# Side-chain swaps in a minibinder for a carboxymuconolactone decarboxylase family protein

Target, a bacterial carboxymuconolactone decarboxylase family protein: MSSRIPLPTDPSVPKYGTPVDFAVAAFAAAVVRQRALDPTTTELVRLRCARVHDCRLCQSVRNVEAGEVDESLATQVDHHETSVLSERHRVALRLTDAMILDPSAADEALRADARRLFTETEIAELLLDVVKWSQQKASVALRIEVAPREGLSELSFDADGQARVGGAL

Starting binder, 76 residues: SYQYSDERLEEQVRFAKDTGLSKKEVLSIIRGRKNMAEGYKKIAEEHGADEEEIARYDRMLEQLDRQEAQAEKVYA

A model of the two together, with the target as the first chain:
Amino acid sequence: MSSRIPLPTDPSVPKYGTPVDFAVAAFAAAVVRQRALDPTTTELVRLRCARVHDCRLCQSVRNVEAGEVDESLATQVDHHETSVLSERHRVALRLTDAMILDPSAADEALRADARRLFTETEIAELLLDVVKWSQQKASVALRIEVAPREGLSELSFDADGQARVGGAL
Amino acid sequence: SYQYSDERLEEQVRFAKDTGLSKKEVLSIIRGRKNMAEGYKKIAEEHGADEEEIARYDRMLEQLDRQEAQAEKVYA
């Protein structure tokens, strides 16, 4: 059924099956605790990553703490360059695409736009967010994960940066 | 089910300690994995998942409980 290479893995523990798995999780928690970037931008970046990585599980959740990202806004990530998203959001998603598809696309014009629209701290957090969301790319690329139900579920993070999946939206 | 022995679970915790992760960080990560497994188990139960799917989540939670015990021992 899947064109991907299956892994014999328990996605909760261990994630990759190596001793490094705790370090990977510690990085993810630390990144989530960064709060310089606004929640709306963070969630749009997350959703773009989920779409490009084809992470069906990631696409099935919405971060309840991520501001006012409704489904009308969420669908714009698929066509972000010609979308009704703000200039700030479109530049964030162009940086995201460069990070995950082609780093050479982050040319001087894009970098100048990023410096104009974001602080240095916000840019650093955005790039690290993309690295964090890309952790699922390896699992997805080797197998297809399917959401446990149709529809959307709540995603939240506790004070330590650990994820929780909640009720239906 | 892909369950690891207690010795392999301990190795992962010991590596985390040796590379500088605190007990609090390791226990927080294990708790987070349990929270995710519990969340998806609840969603699956509410949508009529069969006994094997539920059992898979329970095996995940059992392994996480075992790893939590290893973390308590390693950081004792």

The site on the target comprised a loop running from P8 to P19, the helix bearing F22, A25 and A26, and a stretch from V146 to G166 that includes the charged R149, D160 and R164. The starting binder met it mainly with its first two helices. All structures and binding effects described here were computational predictions, not measurements. Each design was built on, and compared with, the best one so far, called the reference.

## 1. M36V

Binder M36, in helix 2, lay against target A163, R164 and V165. Swapping it for valine did not change predicted binding, and the reference was retained. The shorter side chain reached only A163, suggesting that methionine's longer reach was dispensable.

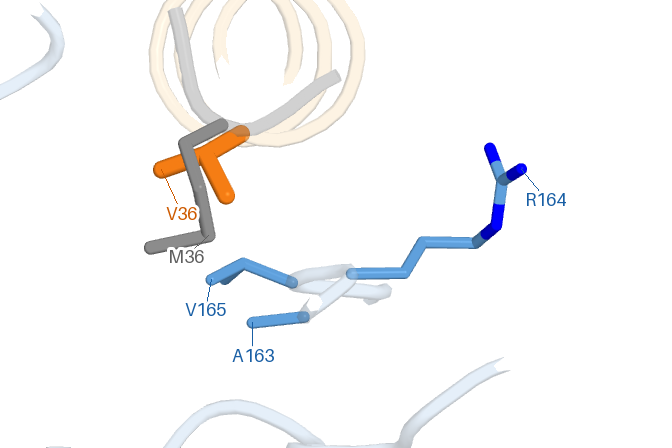
M36V beside target A163, R164 and V165, with the old side chain gray, the new one orange and target residues blue. Throughout, dashed lines are the polar contacts of just the one model drawn; the discussion ignores those that don't recur across predictions.

## 2. A16T

Binder A16, in helix 1, rested against target F22. Relative to the reference, A16T made the predicted interaction weaker and was rejected. Threonine still touched F22, but binder V13 no longer did, and new salt bridges from binder R31 to target D158 and D160 did not compensate. A larger, polar, β-branched residue may have disturbed the fit around the ring.

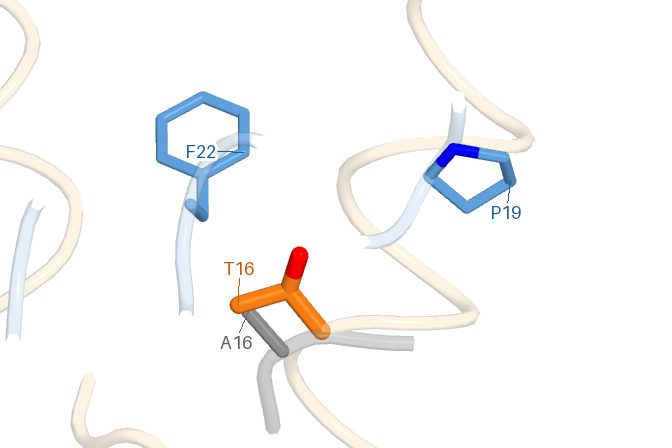
A16T with target P19 and F22.

## 3. H47E

Binder H47, in helix 2, contacted target R149. When H47E was introduced, predicted binding improved, and this design became the reference. E47 itself only grazed R149, but neighboring binder E46 formed a salt bridge with it, and binder Y40 traded side-chain packing for a hydrogen bond to the target V146 backbone. The benefit may therefore have been indirect.

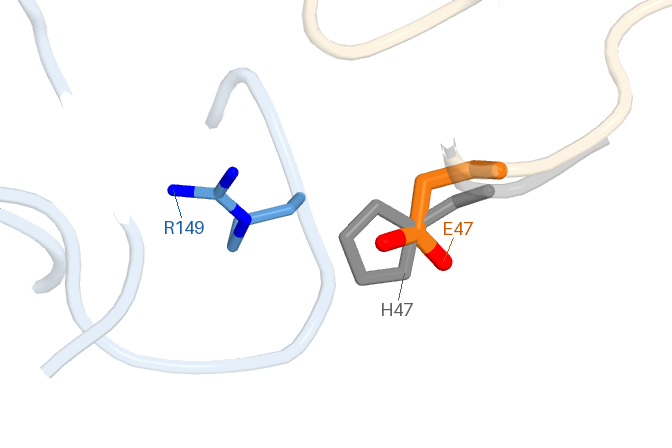
H47E near target R149.

## 4. Y2R and I30F

Binder Y2, in the N-terminal loop, touched target L7, while I30 in helix 2 touched target F22. The double variant had a predicted affinity similar to the reference and was not kept. R2 found no lasting contact, and F30 stayed against F22. Both swaps may have been tolerated, although opposing effects could have cancelled.

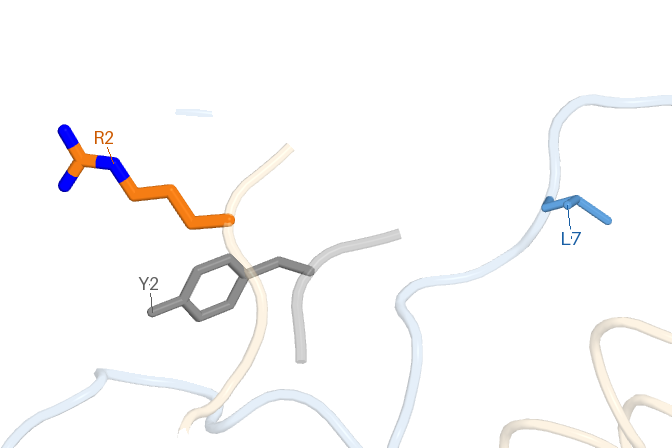
Y2R near target L7.

## 5. V13T and E47R

Binder V13, in helix 1, lay against target F22, and E47 sat at the fringe of target R149. The predicted affinity conferred by V13T with E47R about equaled that of the reference, which stood. T13 only brushed F22, and R47 only brushed target P148. That the pair accommodated a charge reversal argued against a strict need for an acid at 47.

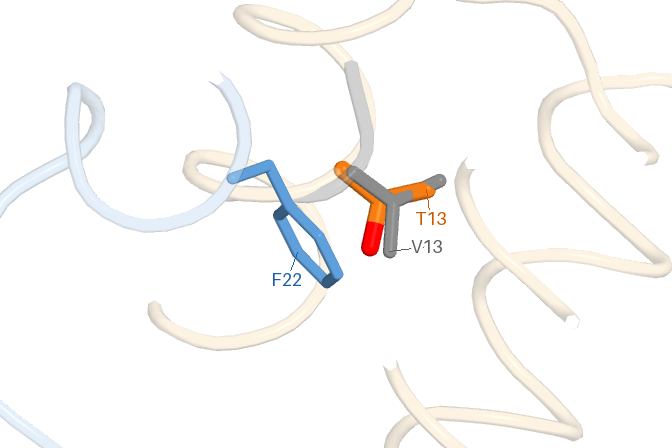
V13T beside target F22.

## 6. L64Y

Binder L64, in helix 3, contacted target S12. The L64Y variant was predicted to bind about as tightly as the reference and was set aside. Tyrosine made a hydrogen bond to the S12 backbone, which perhaps merely replaced the one that water would otherwise supply.

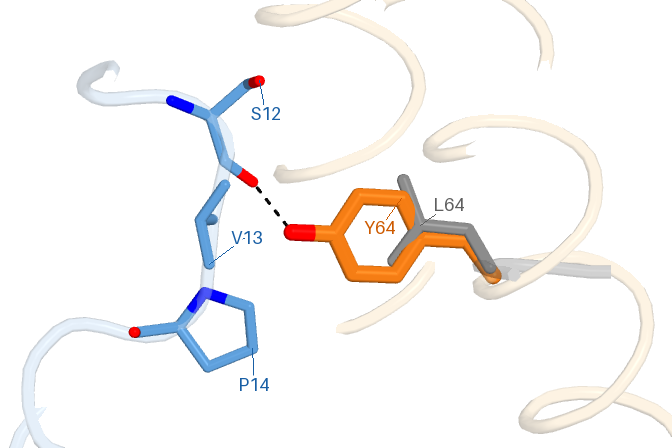
L64Y with target S12, V13 and P14.

## 7. I43Q

Binder I43, in helix 2, nestled against target P148 and R149. Glutamine here hurt predicted binding and was rejected. Q43 instead hydrogen-bonded to target S153 and the G166 backbone, while the bridge from binder E46 to target R149 and the backbone bond of binder Y40 disappeared. Nonpolar contact with the proline ring and arginine stem was probably worth more than the new polar bonds.

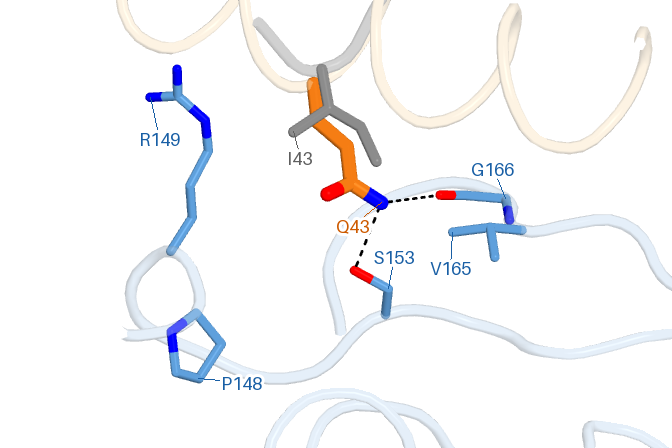
I43Q among target P148, R149, S153, V165 and G166.

## 8. N35F

Binder N35, in helix 2, lay alongside target R164. Relative to the reference, N35F weakened the computed interaction and was dropped. Phenylalanine still contacted R164 but could not accept the hydrogen bond that asparagine had formed in the starting model. That bond was absent from the reference, so a preference for polarity here remained tentative.

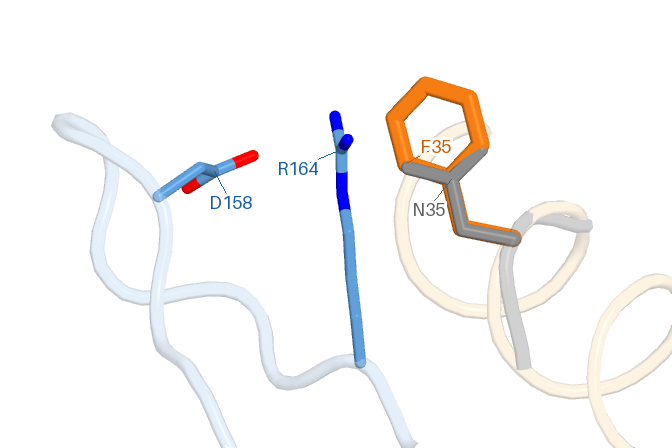
N35F near target D158 and R164.

## 9. S28F

Binder S28, in helix 2, sat against target D160. When S28F was introduced, predicted binding declined sharply, and the swap was discarded. F28 touched target A29, D160, G161 and Q162, and its backbone hydrogen-bonded to Q162. Despite this broader contact, a bulky ring probably crowded the turn and shielded the aspartate from water without offering it a polar partner.

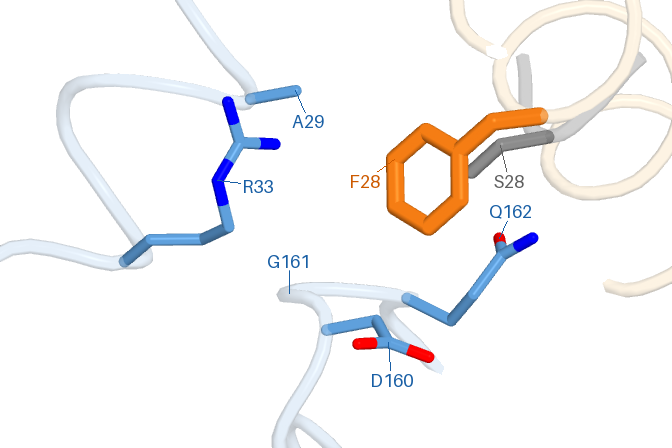
S28F among target A29, R33, D160, G161 and Q162.

## 10. L21I and R33W

Binder L21, in the loop between helices 1 and 2, contacted target F22 and A26. Binder R33, in helix 2, loosely approached target P11, S12, P14, D21, F22 and A25. The double variant had higher predicted affinity and became the reference.

I21 lay against target F22 and A23, and W33 settled against target P14, F22 and A25. Binder E25, S28 and N35 also gained polar bonds to target R33, Q162 and R164, respectively. The broad indole plausibly filled a largely nonpolar space better than arginine had, but this comparison could not separate the two swaps.

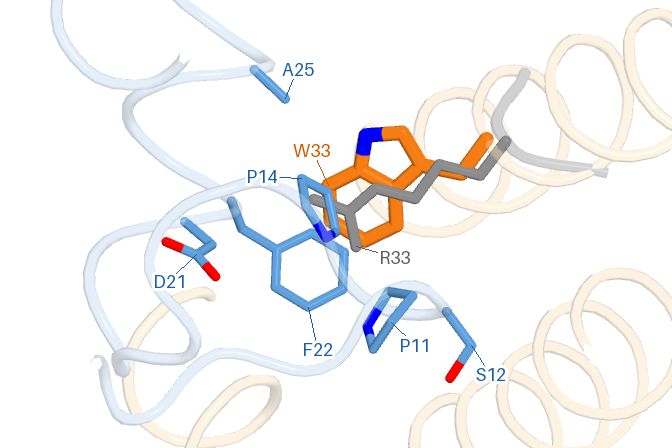
Binder R33W among target P11, S12, P14, D21, F22 and A25.

## 11. F15L and E47P

Binder F15, in helix 1, covered target P19 and V20, and E47 now lay against target R149. The predicted affinity conferred by F15L with E47P trailed that of the reference, so neither was kept. L15 reached only P19, and P47 made no persistent contact. Reduced nonpolar coverage, distortion of helix 2 by proline, or both could have been responsible.

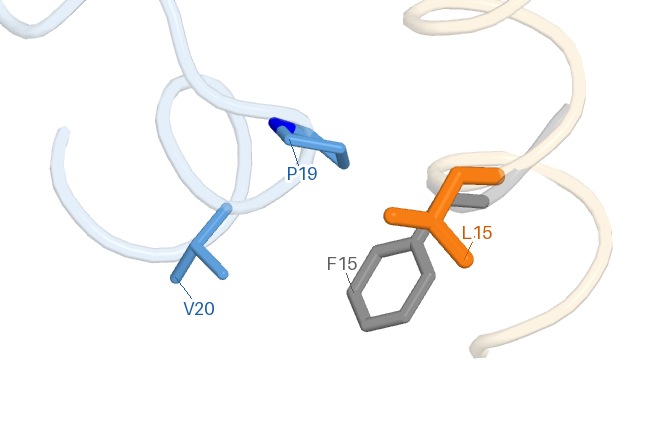
F15L beside target P19 and V20.

## 12. Y40N

Binder Y40, in helix 2, leaned on target L57, P148 and V165. The Y40N variant was predicted to bind about as tightly as the reference, which was retained. Asparagine only skimmed target S12, P148 and V165. Tyrosine's partners had shifted from model to model, so it may never have been a firm anchor.

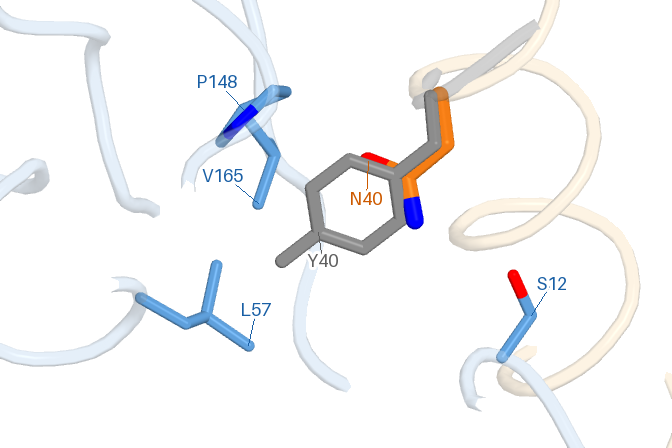
Y40N with target S12, L57, P148 and V165.

## 13. R8T

Binder R8, in helix 1, hydrogen-bonded to the backbone of target G17. Threonine here helped predicted binding, and this design became the reference. T8 had no sustained contact with the target, but binder Y4 took over bonding to the G17 backbone. Binder S28 and Y40 also formed hydrogen bonds to target D160 and the V146 backbone. Removing the long arginine may have let Y4 settle against the loop, though the contacts did not establish a cause.

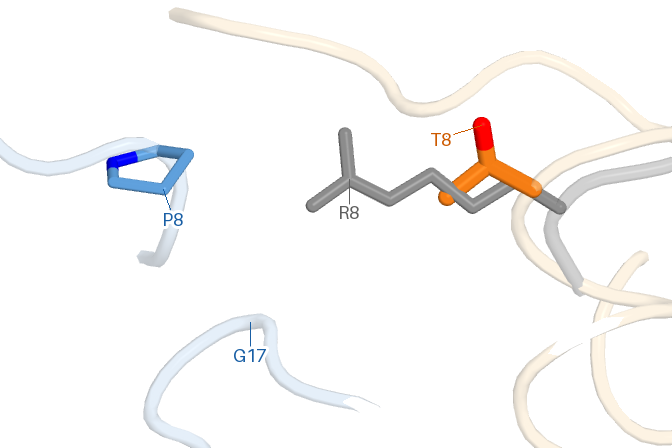
R8T near target P8 and G17.

## 14. W33Q

Binder W33 was by now enclosed by target V13, P14, K15, D21 and F22. Relative to the reference, W33Q made the modelled interaction weaker and was rejected. Glutamine kept only glancing contact with P14 and K15, and binder N35 lost its hydrogen bond to target R164. This single swap supported the value of a large ring at 33, where both arginine and glutamine had fitted loosely.

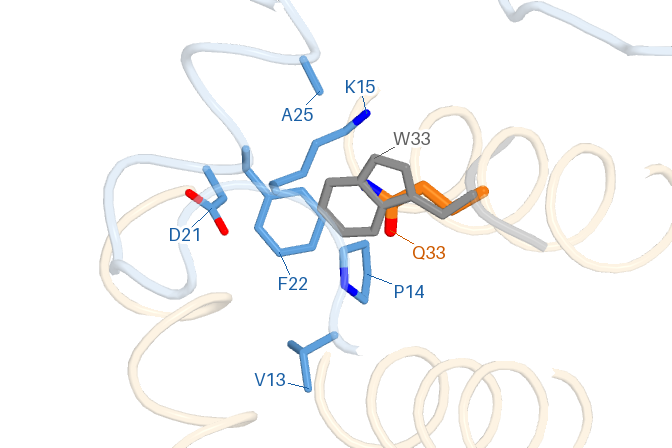
W33Q among target V13, P14, K15, D21, F22 and A25.

## 15. I29P

Binder I29, in helix 2, spanned target F22, A25 and A26. When I29P was introduced, predicted binding declined, and the reference stood. Proline kept F22 and A25 but lost A26, and binder S28 lost its hydrogen bond to target D160. Lost packing and a strained helix probably outweighed new salt bridges from binder K24 and R31 to target D160 and D158.

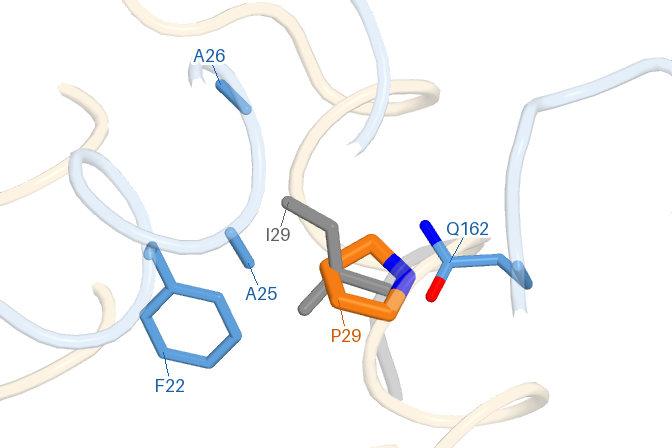
I29P with target F22, A25, A26 and Q162.

## The final design and what the target favored

The best binder was design 13, which carried R8T, L21I, R33W and H47E. It was predicted to bind far better than the starting design, with a confidently modelled interface.

Final binder: SYQYSDETLEEQVRFAKDTGISKKEVLSIIRGWKNMAEGYKKIAEEEGADEEEIARYDRMLEQLDRQEAQAEKVYA

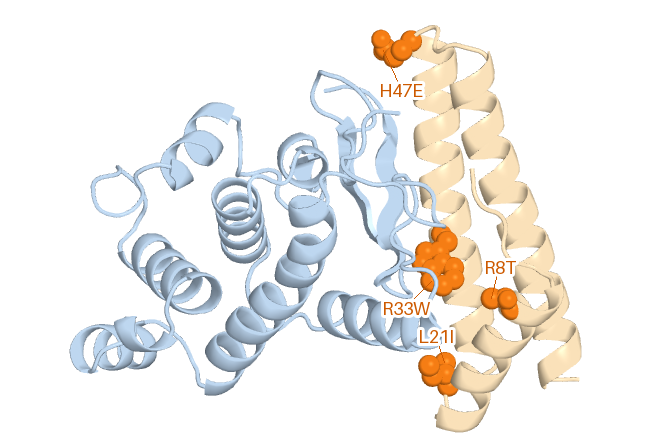
The whole final complex, with the target pale blue, the binder pale orange and side chains that differ from the start as orange spheres.

The predictions favored a close, nonpolar enclosure of target F22, formed by binder V13, A16, I21, V26, I29, I30 and W33. Within it, they preferred a small residue at 16, an aliphatic one at 29 and a large aromatic one at 33. Binder F15 covered target P19 and V20, although its contribution was never isolated.

Along the target's C-terminal stretch, the models favored a small polar residue at binder 28 facing D160, a polar one at 35 facing R164, and a nonpolar one at 43 against P148 and R149. Glutamate was preferred to histidine at 47, and binder E46 and E47 both paired with target R149 in the final model, though the charge at 47 did not appear essential. Threonine was preferred to arginine at 8, while positions 36, 40 and 64 tolerated the swaps tried.

The predictions argued most strongly against bulk at 28, and also against a phenyl ring at 35, polar replacements at 16, 33 and 43, and proline in helix 2. Extra contacts or hydrogen bonds alone were no guarantee of tighter predicted binding.